# Side-chain swaps in a minibinder against an OST-HTH/LOTUS domain

The target was an OST-HTH/LOTUS domain-containing protein from Dysgonomonas.

Target sequence: MGSGDTHETILQKESHIFDEAFDFFEKECVTFSELGFVLKKIYPQYKPRRYGCKTLGAIYEKLDKYEIIQPEKKGASYFVRKK

Starting minibinder: SSARSRRRIRRILRQIVREINRAEAEAAAGEISPEEQREVILRLAERLARAFGFSEEVLRRMLREVRRAPPGEEANVLFDLAFQYLDEQEEAAQ

Here is the predicted structure of the unmutated complex.
């Protein structure tokens, strides 16, 4: 963090892209691979580091309206759901 | 041109996603079989790979792994591979 914009400020300004990516799939539960693919292909500024995060999951954890679910089913992908 | 390309990609991807969602809903309702759902996903994998410029080798991998996926996991496997491929291409370009 070395500029006038903090990672939290950048996330505030750009949080809509994560909402748009989630809503893109028109379903209740969306996997990180689905979200990641849309974000990489449609939003050229998207990188987790831009928001001070190592992973896409960390970004969605910072957005209060989402929860991350580890399915009970062995081998199933983690997904994002609105609280 | 770049903005137009992204808009076209968005439209194609949205169409693919809606068709996947429809096939999954139809299978869950018993309107199509698990095998019919998989065949829909395989055709959509080809369309996705063509639209996003994936190589023939990557497409063959995608089709193989989607065909091997547990019933109901075909779309998850498809997007896992598509995302992995983009990640690999990004790292190679750095």
């Amino acid at each position: 963090m070395g500029s006038g914009d903090t990672h939290e400020t950048i996330l505030q300004k750009e949080s809509h892209i994560f909402d748009e990516a989630f809503d893109f799939f028109e379903k209740e539960c969306v996997t990180f691979s689905e979200l990641g693919f849309v974000l990489k292909k449609i939003y050229p500024q998207y990188k987790p580091r831009r928001y001070g995060c190592k992973t896409l999951g960390a970004i969605y954890e910072k957005l209060d309206k989402y929860e991350i679910i580890q399915p009970e089913k062995k081998g199933a992908s983690y997904f994002v759901r609105k609280k | 041109s770049s903005a137009r390309s992204r808009r076209r990609i968005r439209r194609i991807l949205r169409q693919i996603v809606r068709e996947i969602n429809r096939a999954e809903a139809e299978a869950a309702a018993g309107e199509i079989s698990p095998e019919e759902q998989r065949e829909v996903i395989l055709r959509l994998a080809e369309r996705l790979a063509r639209a996003f410029g994936f190589s023939e080798e990557v497409l063959r991998r995608m089709l193989r792994e989607v065909r091997r996926a547990p019933p109901g996991e075909e779309a998850n496997v498809l997007f896992d591979l598509a995302f992995q491929y983009l990640d690999e291409q990004e790292e190679a370009a750095q």

All structures were computed, and the effect of each swap was inferred from those models rather than measured.

## Step 1: R14I/N21Y

Carrying R14I/N21Y, the binder was predicted to bind far less well than the starting parent sequence. In its first helix, Arg14 had lain against target Phe24 and formed a salt bridge with Glu26, while Asn21 hydrogen-bonded to the backbone of target Phe25. Isoleucine has no charge and tyrosine is much bulkier than asparagine, so both polar links may have suffered. The variant could not be placed reliably.

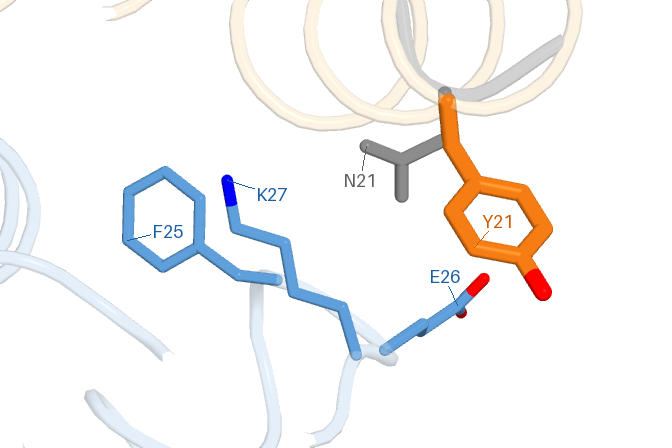
N21Y overlaid on the parent's pose near target Phe25, Glu26 and Lys27, with the old side chain gray, the new one orange and target residues blue. Here and below, any dashes link polar atoms that lie close in one sampled model; the description keeps to bonds found in a majority of the models.

## Step 2: R14Y/A82K

R14Y/A82K was highly unfavorable for predicted binding. Tyrosine could not reproduce Arg14's salt bridge, and in the binder's fourth helix a long, charged lysine replaced the small Ala82 that had rested on target Phe37. With the binding position uncertain, either swap could have been responsible.

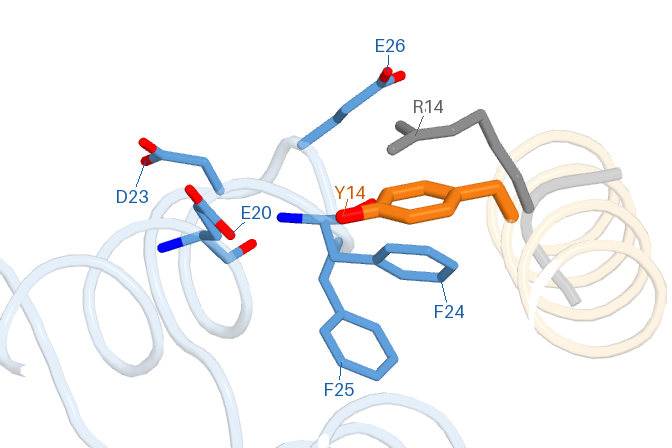
R14Y overlaid on the parent's pose near target Glu20, Asp23, Phe24, Phe25 and Glu26.

## Step 3: A75E/E90A

A75E/E90A sharply weakened modelled binding. In the fourth helix, Ala75 had made no lasting contact. Its glutamate replacement paired with target Lys27 but also approached the like-charged Glu34. Ala90 gave up Glu90's salt bridges to target Lys40 and Lys47. Repulsion and lost attraction may together have outweighed the new pairing.

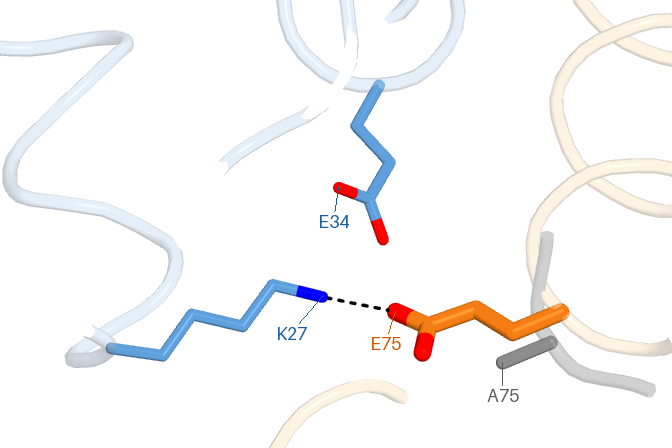
A75E with target Lys27 and Glu34.

## Step 4: N21D/F52L

With N21D/F52L engineered into the binder, the target was expected to find it a much looser partner. Aspartate lacks the amide group with which Asn21 could donate a hydrogen bond to the target backbone. Leucine offered less surface than Phe52, which had reached from the binder's second helix to target Phe37 and Lys41. No dependable model of the complex emerged to test either explanation.

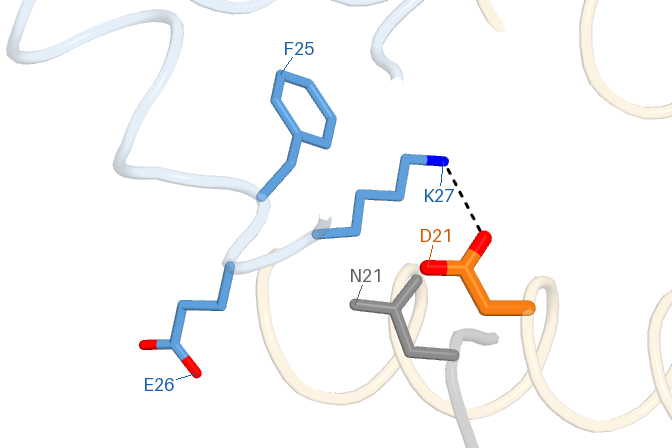
N21D with target Phe25, Glu26 and Lys27.

## Step 5: D80S/A82E

Against the target, the D80S/A82E form performed far worse than the parent sequence in the prediction. Yet Ser80 kept Asp80's hydrogen bond to target Ser33, and Glu82 still met target Phe37. Placing a carboxylate against an aromatic face may have been costly, but the contacts alone did not explain the drop.

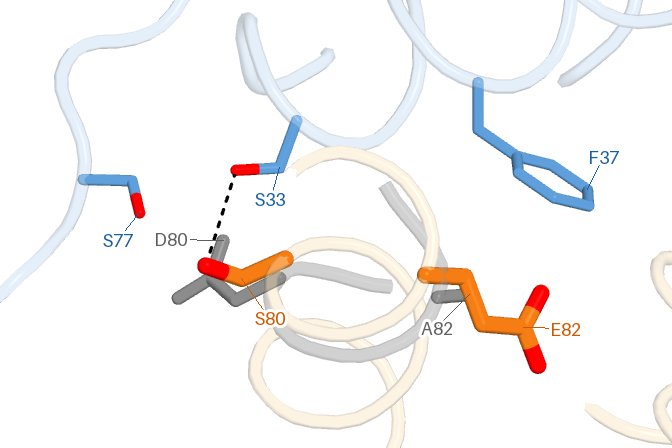
D80S/A82E with target Ser33, Phe37 and Ser77.

## Step 6: F83D/L86K

The binder carrying F83D/L86K was severely impaired in predicted binding. Phe83 had covered target Ser33, Gly36 and Lys40, and Leu86 had lain against Phe37, Lys40 and Lys41. Asp83 gained a salt bridge to target Lys40 and a hydrogen bond to the Phe37 backbone, but Lys86 brought positive charge beside target Lys41, and binder Glu90 lost its salt bridges. The new polar links apparently could not repay the repulsion and lost hydrophobic cover.

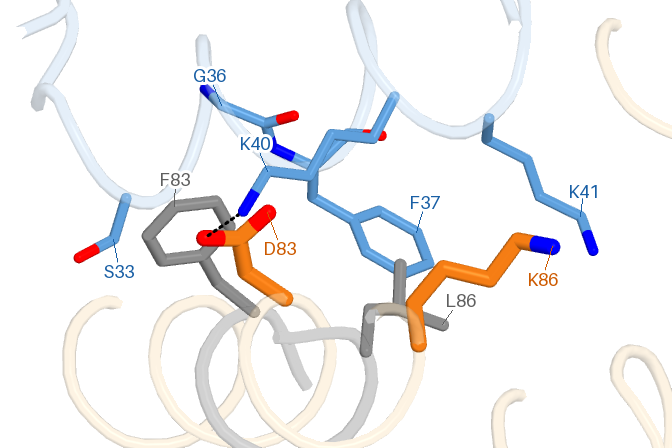
F83D/L86K with target Ser33, Gly36, Phe37, Lys40 and Lys41.

## Step 7: F79W/L86Q

F79W/L86Q was favorable for predicted binding, and the variant became the parent sequence. Trp79 met the same target residues as Phe79, namely Phe25, Glu34 and Phe37, with a broader ring. Gln86 retained leucine's contacts and added a hydrogen bond to target Lys41, as suits an uncharged amide among lysines. Binder Arg10 gained a salt bridge to target Glu20, while Glu90 lost its bridges. The contributions of the two swaps could not be separated.

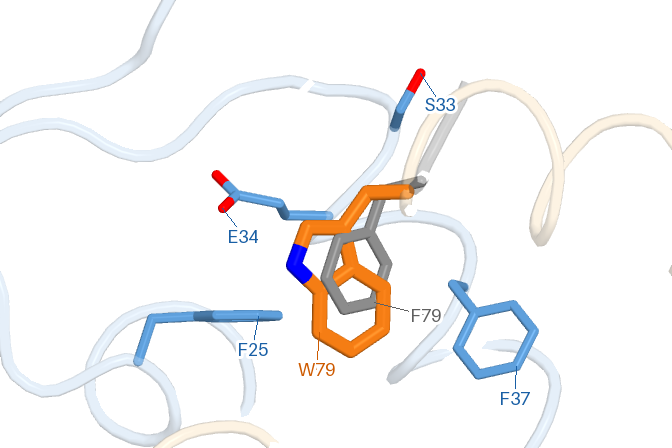
F79W with target Phe25, Ser33, Glu34 and Phe37.

## Step 8: V17L/F52W

V17L/F52W greatly weakened predicted binding. Binder Val17 had nestled against target Phe24 and Phe25, and Phe52 against target Phe37 and Lys41. Both replacements were hydrophobic but larger and differently shaped, so crowding was plausible, although the model did not settle on a trustworthy arrangement.

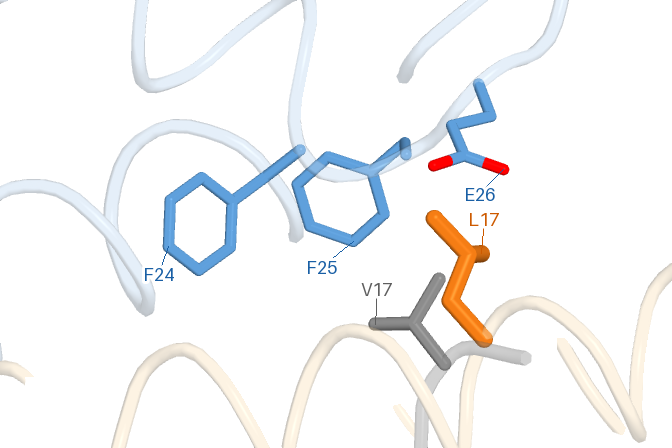
V17L with target Phe24, Phe25 and Glu26.

## Step 9: R18K/F54H

Given R18K/F54H, the binder was expected to be a looser partner for the target. Arg18, in the first helix, had formed a salt bridge with target Glu26, which the shorter lysine only grazed. In a binder loop, His54 lost Phe54's faint contact with target Phe37. Keeping the charge at position 18 had not been enough to keep the bridge.

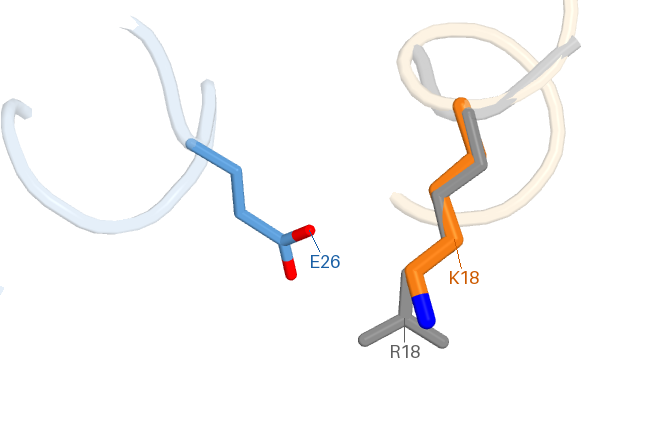
R18K with target Glu26.

## Step 10: R10N/F52W

The R10N/F52W form was computed to perform far worse than the parent sequence, and its placement was unreliable. Binder Arg10 had paired with target Glu20, hydrogen-bonded to Tyr43 and leaned on Phe24 and Ile42. Asparagine has neither the charge nor the reach for that combination. Trp52 again accompanied a large loss, though again with another swap.

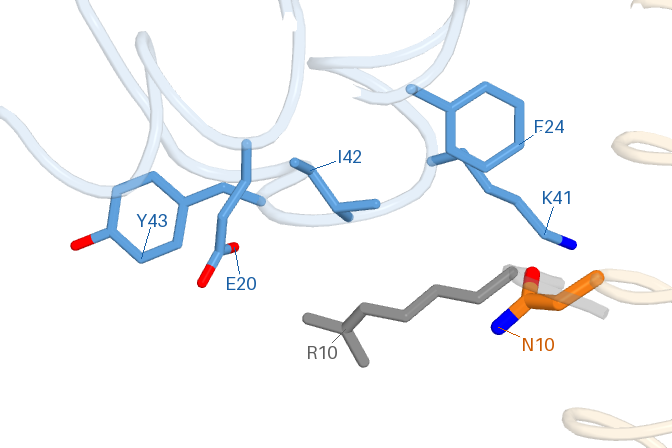
R10N with target Glu20, Phe24, Lys41, Ile42 and Tyr43.

## Step 11: R6H/N76F

With R6H/N76F, the binder was impaired in modelled binding. Near the start of the first helix, His6 only brushed target Ile42, where Arg6 had made fuller contact. In the fourth helix, Phe76 pressed against target Thr31, which Asn76 had scarcely reached. Binder Arg10 also slipped off target Phe24, so the added aromatic contact seemed not to offset losses elsewhere.

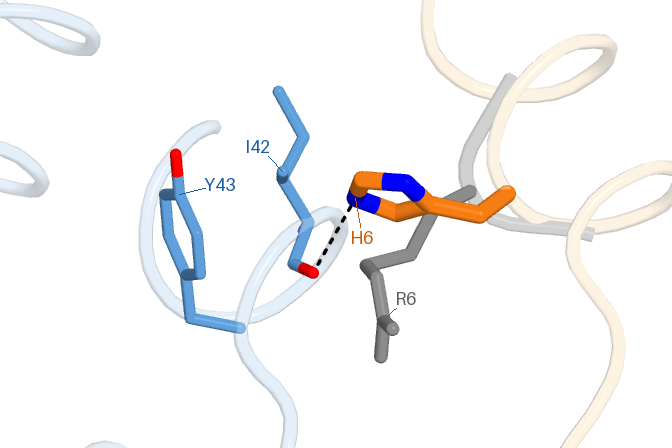
R6H with target Ile42 and Tyr43.

## Step 12: I9Y/W79K

I9Y/W79K was strongly unfavorable for computed binding. Binder Ile9 had rested against target Lys41, and tyrosine added bulk there. Lys79 put a flexible, charged chain where tryptophan had covered target Phe25 and Phe37. Losing that ring was a plausible cause, but the modelled complex was too uncertain to confirm it.

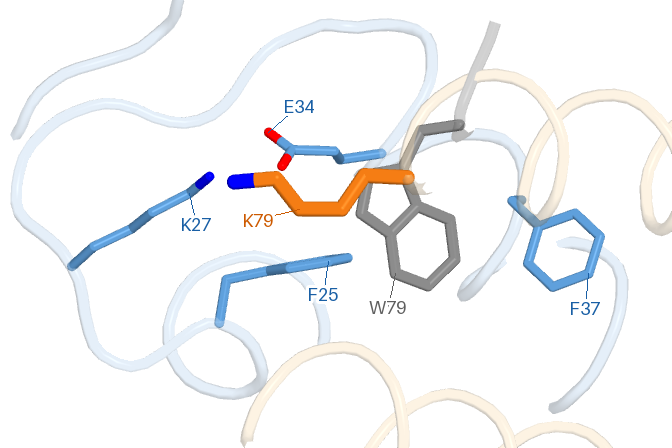
W79K overlaid on the parent's pose near target Phe25, Lys27, Glu34 and Phe37.

## Step 13: L13Y/W79H

L13Y/W79H weakened predicted binding by a wide margin and left the binding position unresolved. Binder Leu13 had fitted against target Phe24 and Phe37, where tyrosine may have been too large or too polar. His79 kept a ring, but a smaller and more polar one than tryptophan's, presumably a poorer match for the target's phenylalanines.

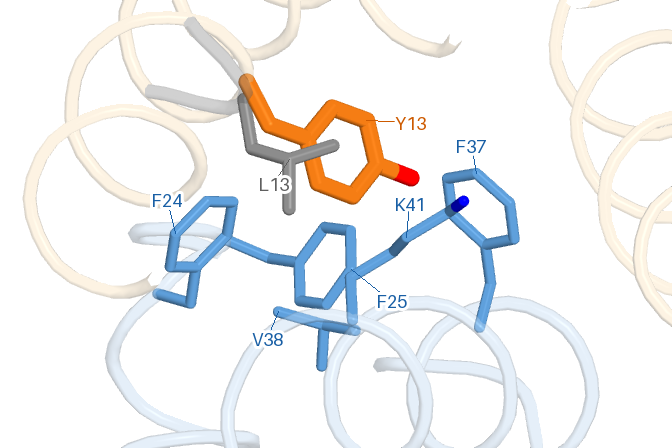
L13Y with target Phe24, Phe25, Phe37, Val38 and Lys41.

## Step 14: V17R/Q86L

Once V17R/Q86L was introduced, the target was predicted to find the binder a far looser partner. Arg17 bridged to target Glu26 and hydrogen-bonded to the Phe24 backbone, but lost valine's packing with Phe24. Binder Arg10 lost its links to target Glu20, Phe24 and Tyr43. Restoring Leu86 removed the hydrogen bond to target Lys41, although Glu90's salt bridges returned. New ion pairs seemed a poor exchange for the original fit.

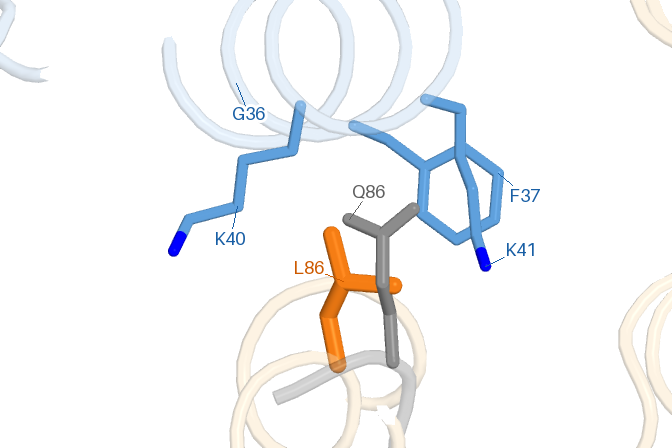
Q86L with target Gly36, Phe37, Lys40 and Lys41.

## Step 15: F54D/A82E

In the model, the F54D/A82E form fell far short of the parent sequence. Asp54 traded a faint contact with target Phe37 for one with Lys41, and Glu82 formed a salt bridge with that lysine. However, binder Phe52 and Gln86 both lost contact with target Phe37. As in step 5, the area around this ring appeared unsuited to added charge.

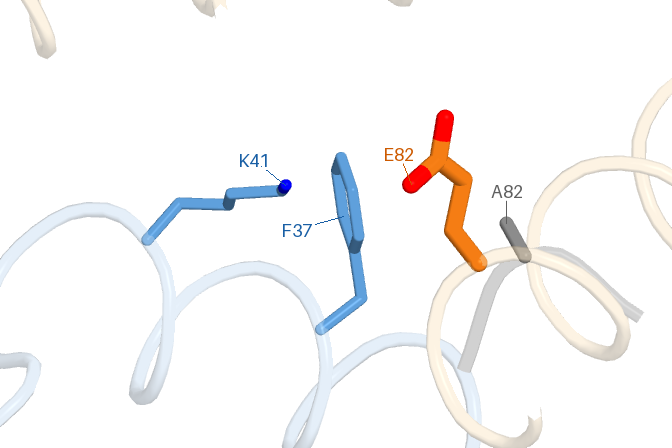
A82E with target Phe37 and Lys41.

## Step 16: N21L/A82I

Carrying N21L/A82I, the binder was predicted to be greatly impaired, with no credible docking arrangement. Leucine's side chain could not make Asn21's hydrogen bond to the target Phe25 backbone. Ile82 was uncharged, unlike earlier replacements there, but may have been too large for the space beside target Phe37.

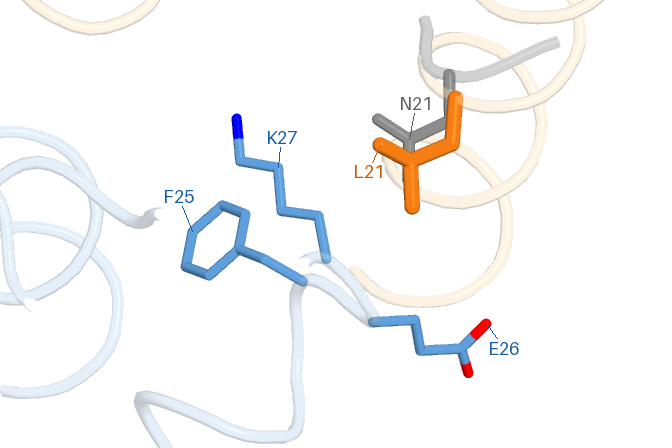
N21L with target Phe25, Glu26 and Lys27.

## Step 17: V17I/L78M

V17I/L78M was favorable for modelled binding and was carried forward into the parent sequence. Ile17 stayed against target Phe24 and Phe25, adding one carbon while keeping valine's branching near the backbone. Binder Leu13 now also reached target Val38 and Ile42. Position 78, in the fourth helix, made no persistent target contact before or after. A snugger fit at position 17 was the simpler explanation, but methionine could have helped indirectly.

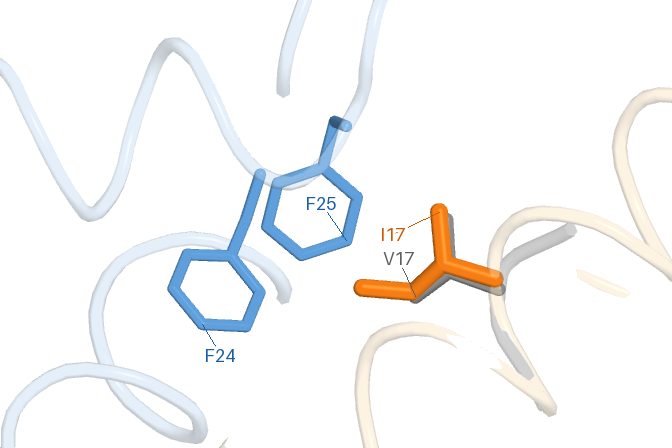
V17I with target Phe24 and Phe25.

## Step 18: R6L/E36Q

R6L/E36Q had no appreciable effect on predicted binding, so the parent sequence was retained. Leu6 settled against target Ile42, which Arg6 had by then only skimmed, while binder Leu13 lost contact with target Val38. Position 36, in the second helix, stayed clear of the target with either side chain. The small gain and loss may have cancelled.

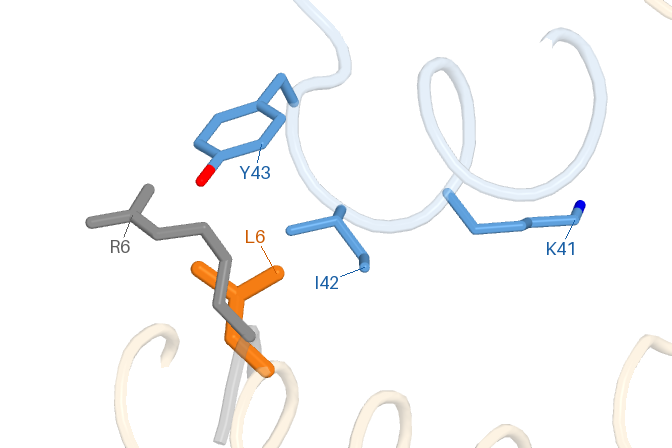
R6L with target Lys41, Ile42 and Tyr43.

## The final design

The best design combined the swaps from steps 7 and 17, V17I/L78M/F79W/L86Q. Its interface was modelled with confidence, and its predicted binding was far better than that of the starting design.

Final sequence: SSARSRRRIRRILRQIIREINRAEAEAAAGEISPEEQREVILRLAERLARAFGFSEEVLRRMLREVRRAPPGEEANVMWDLAFQYQDEQEEAAQ

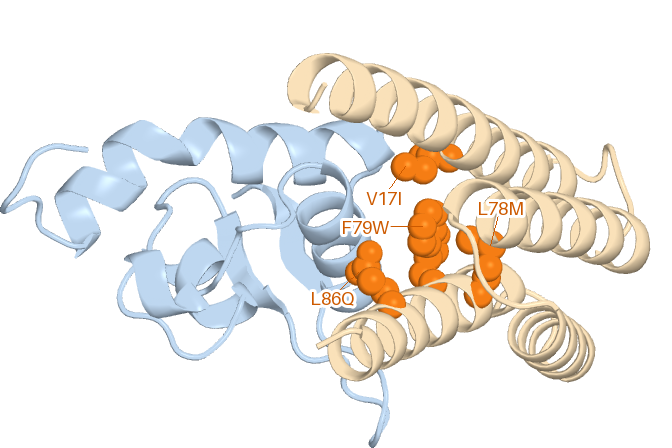
The final complex, with the target pale blue, the binder pale orange and side chains that differ from the start as orange spheres.

## What this target wants from a binder

Because swaps came in pairs, preferences at single positions remained inferences. The predictions favored close hydrophobic cover of target Phe24, Phe25 and Phe37. On the binder, this meant medium aliphatic side chains in Leu13, Ile17 and Leu48, aromatic rings in Phe52, Phe54, Trp79 and Phe83, and a small alanine at position 82.

Around that core, they favored polar side chains of suitable reach: binder Arg10 and Arg18 for target Glu20 and Glu26, Asn21 for the Phe25 backbone, and uncharged Gln86 for Lys41. Binder Arg14 lay against target Phe24, Asp80 hydrogen-bonded to Ser33, and Glu90 paired with Lys40 in the final model. Binder positions 6 and 36 tolerated leucine and glutamine together.

The predictions disfavored variants that added charge against the target's phenylalanines, placed like charges near target Glu34 or Lys41, enlarged binder positions 13, 52 or 82, or replaced Asn21. A new salt bridge was repeatedly insufficient when it came with repulsion or disturbed packing.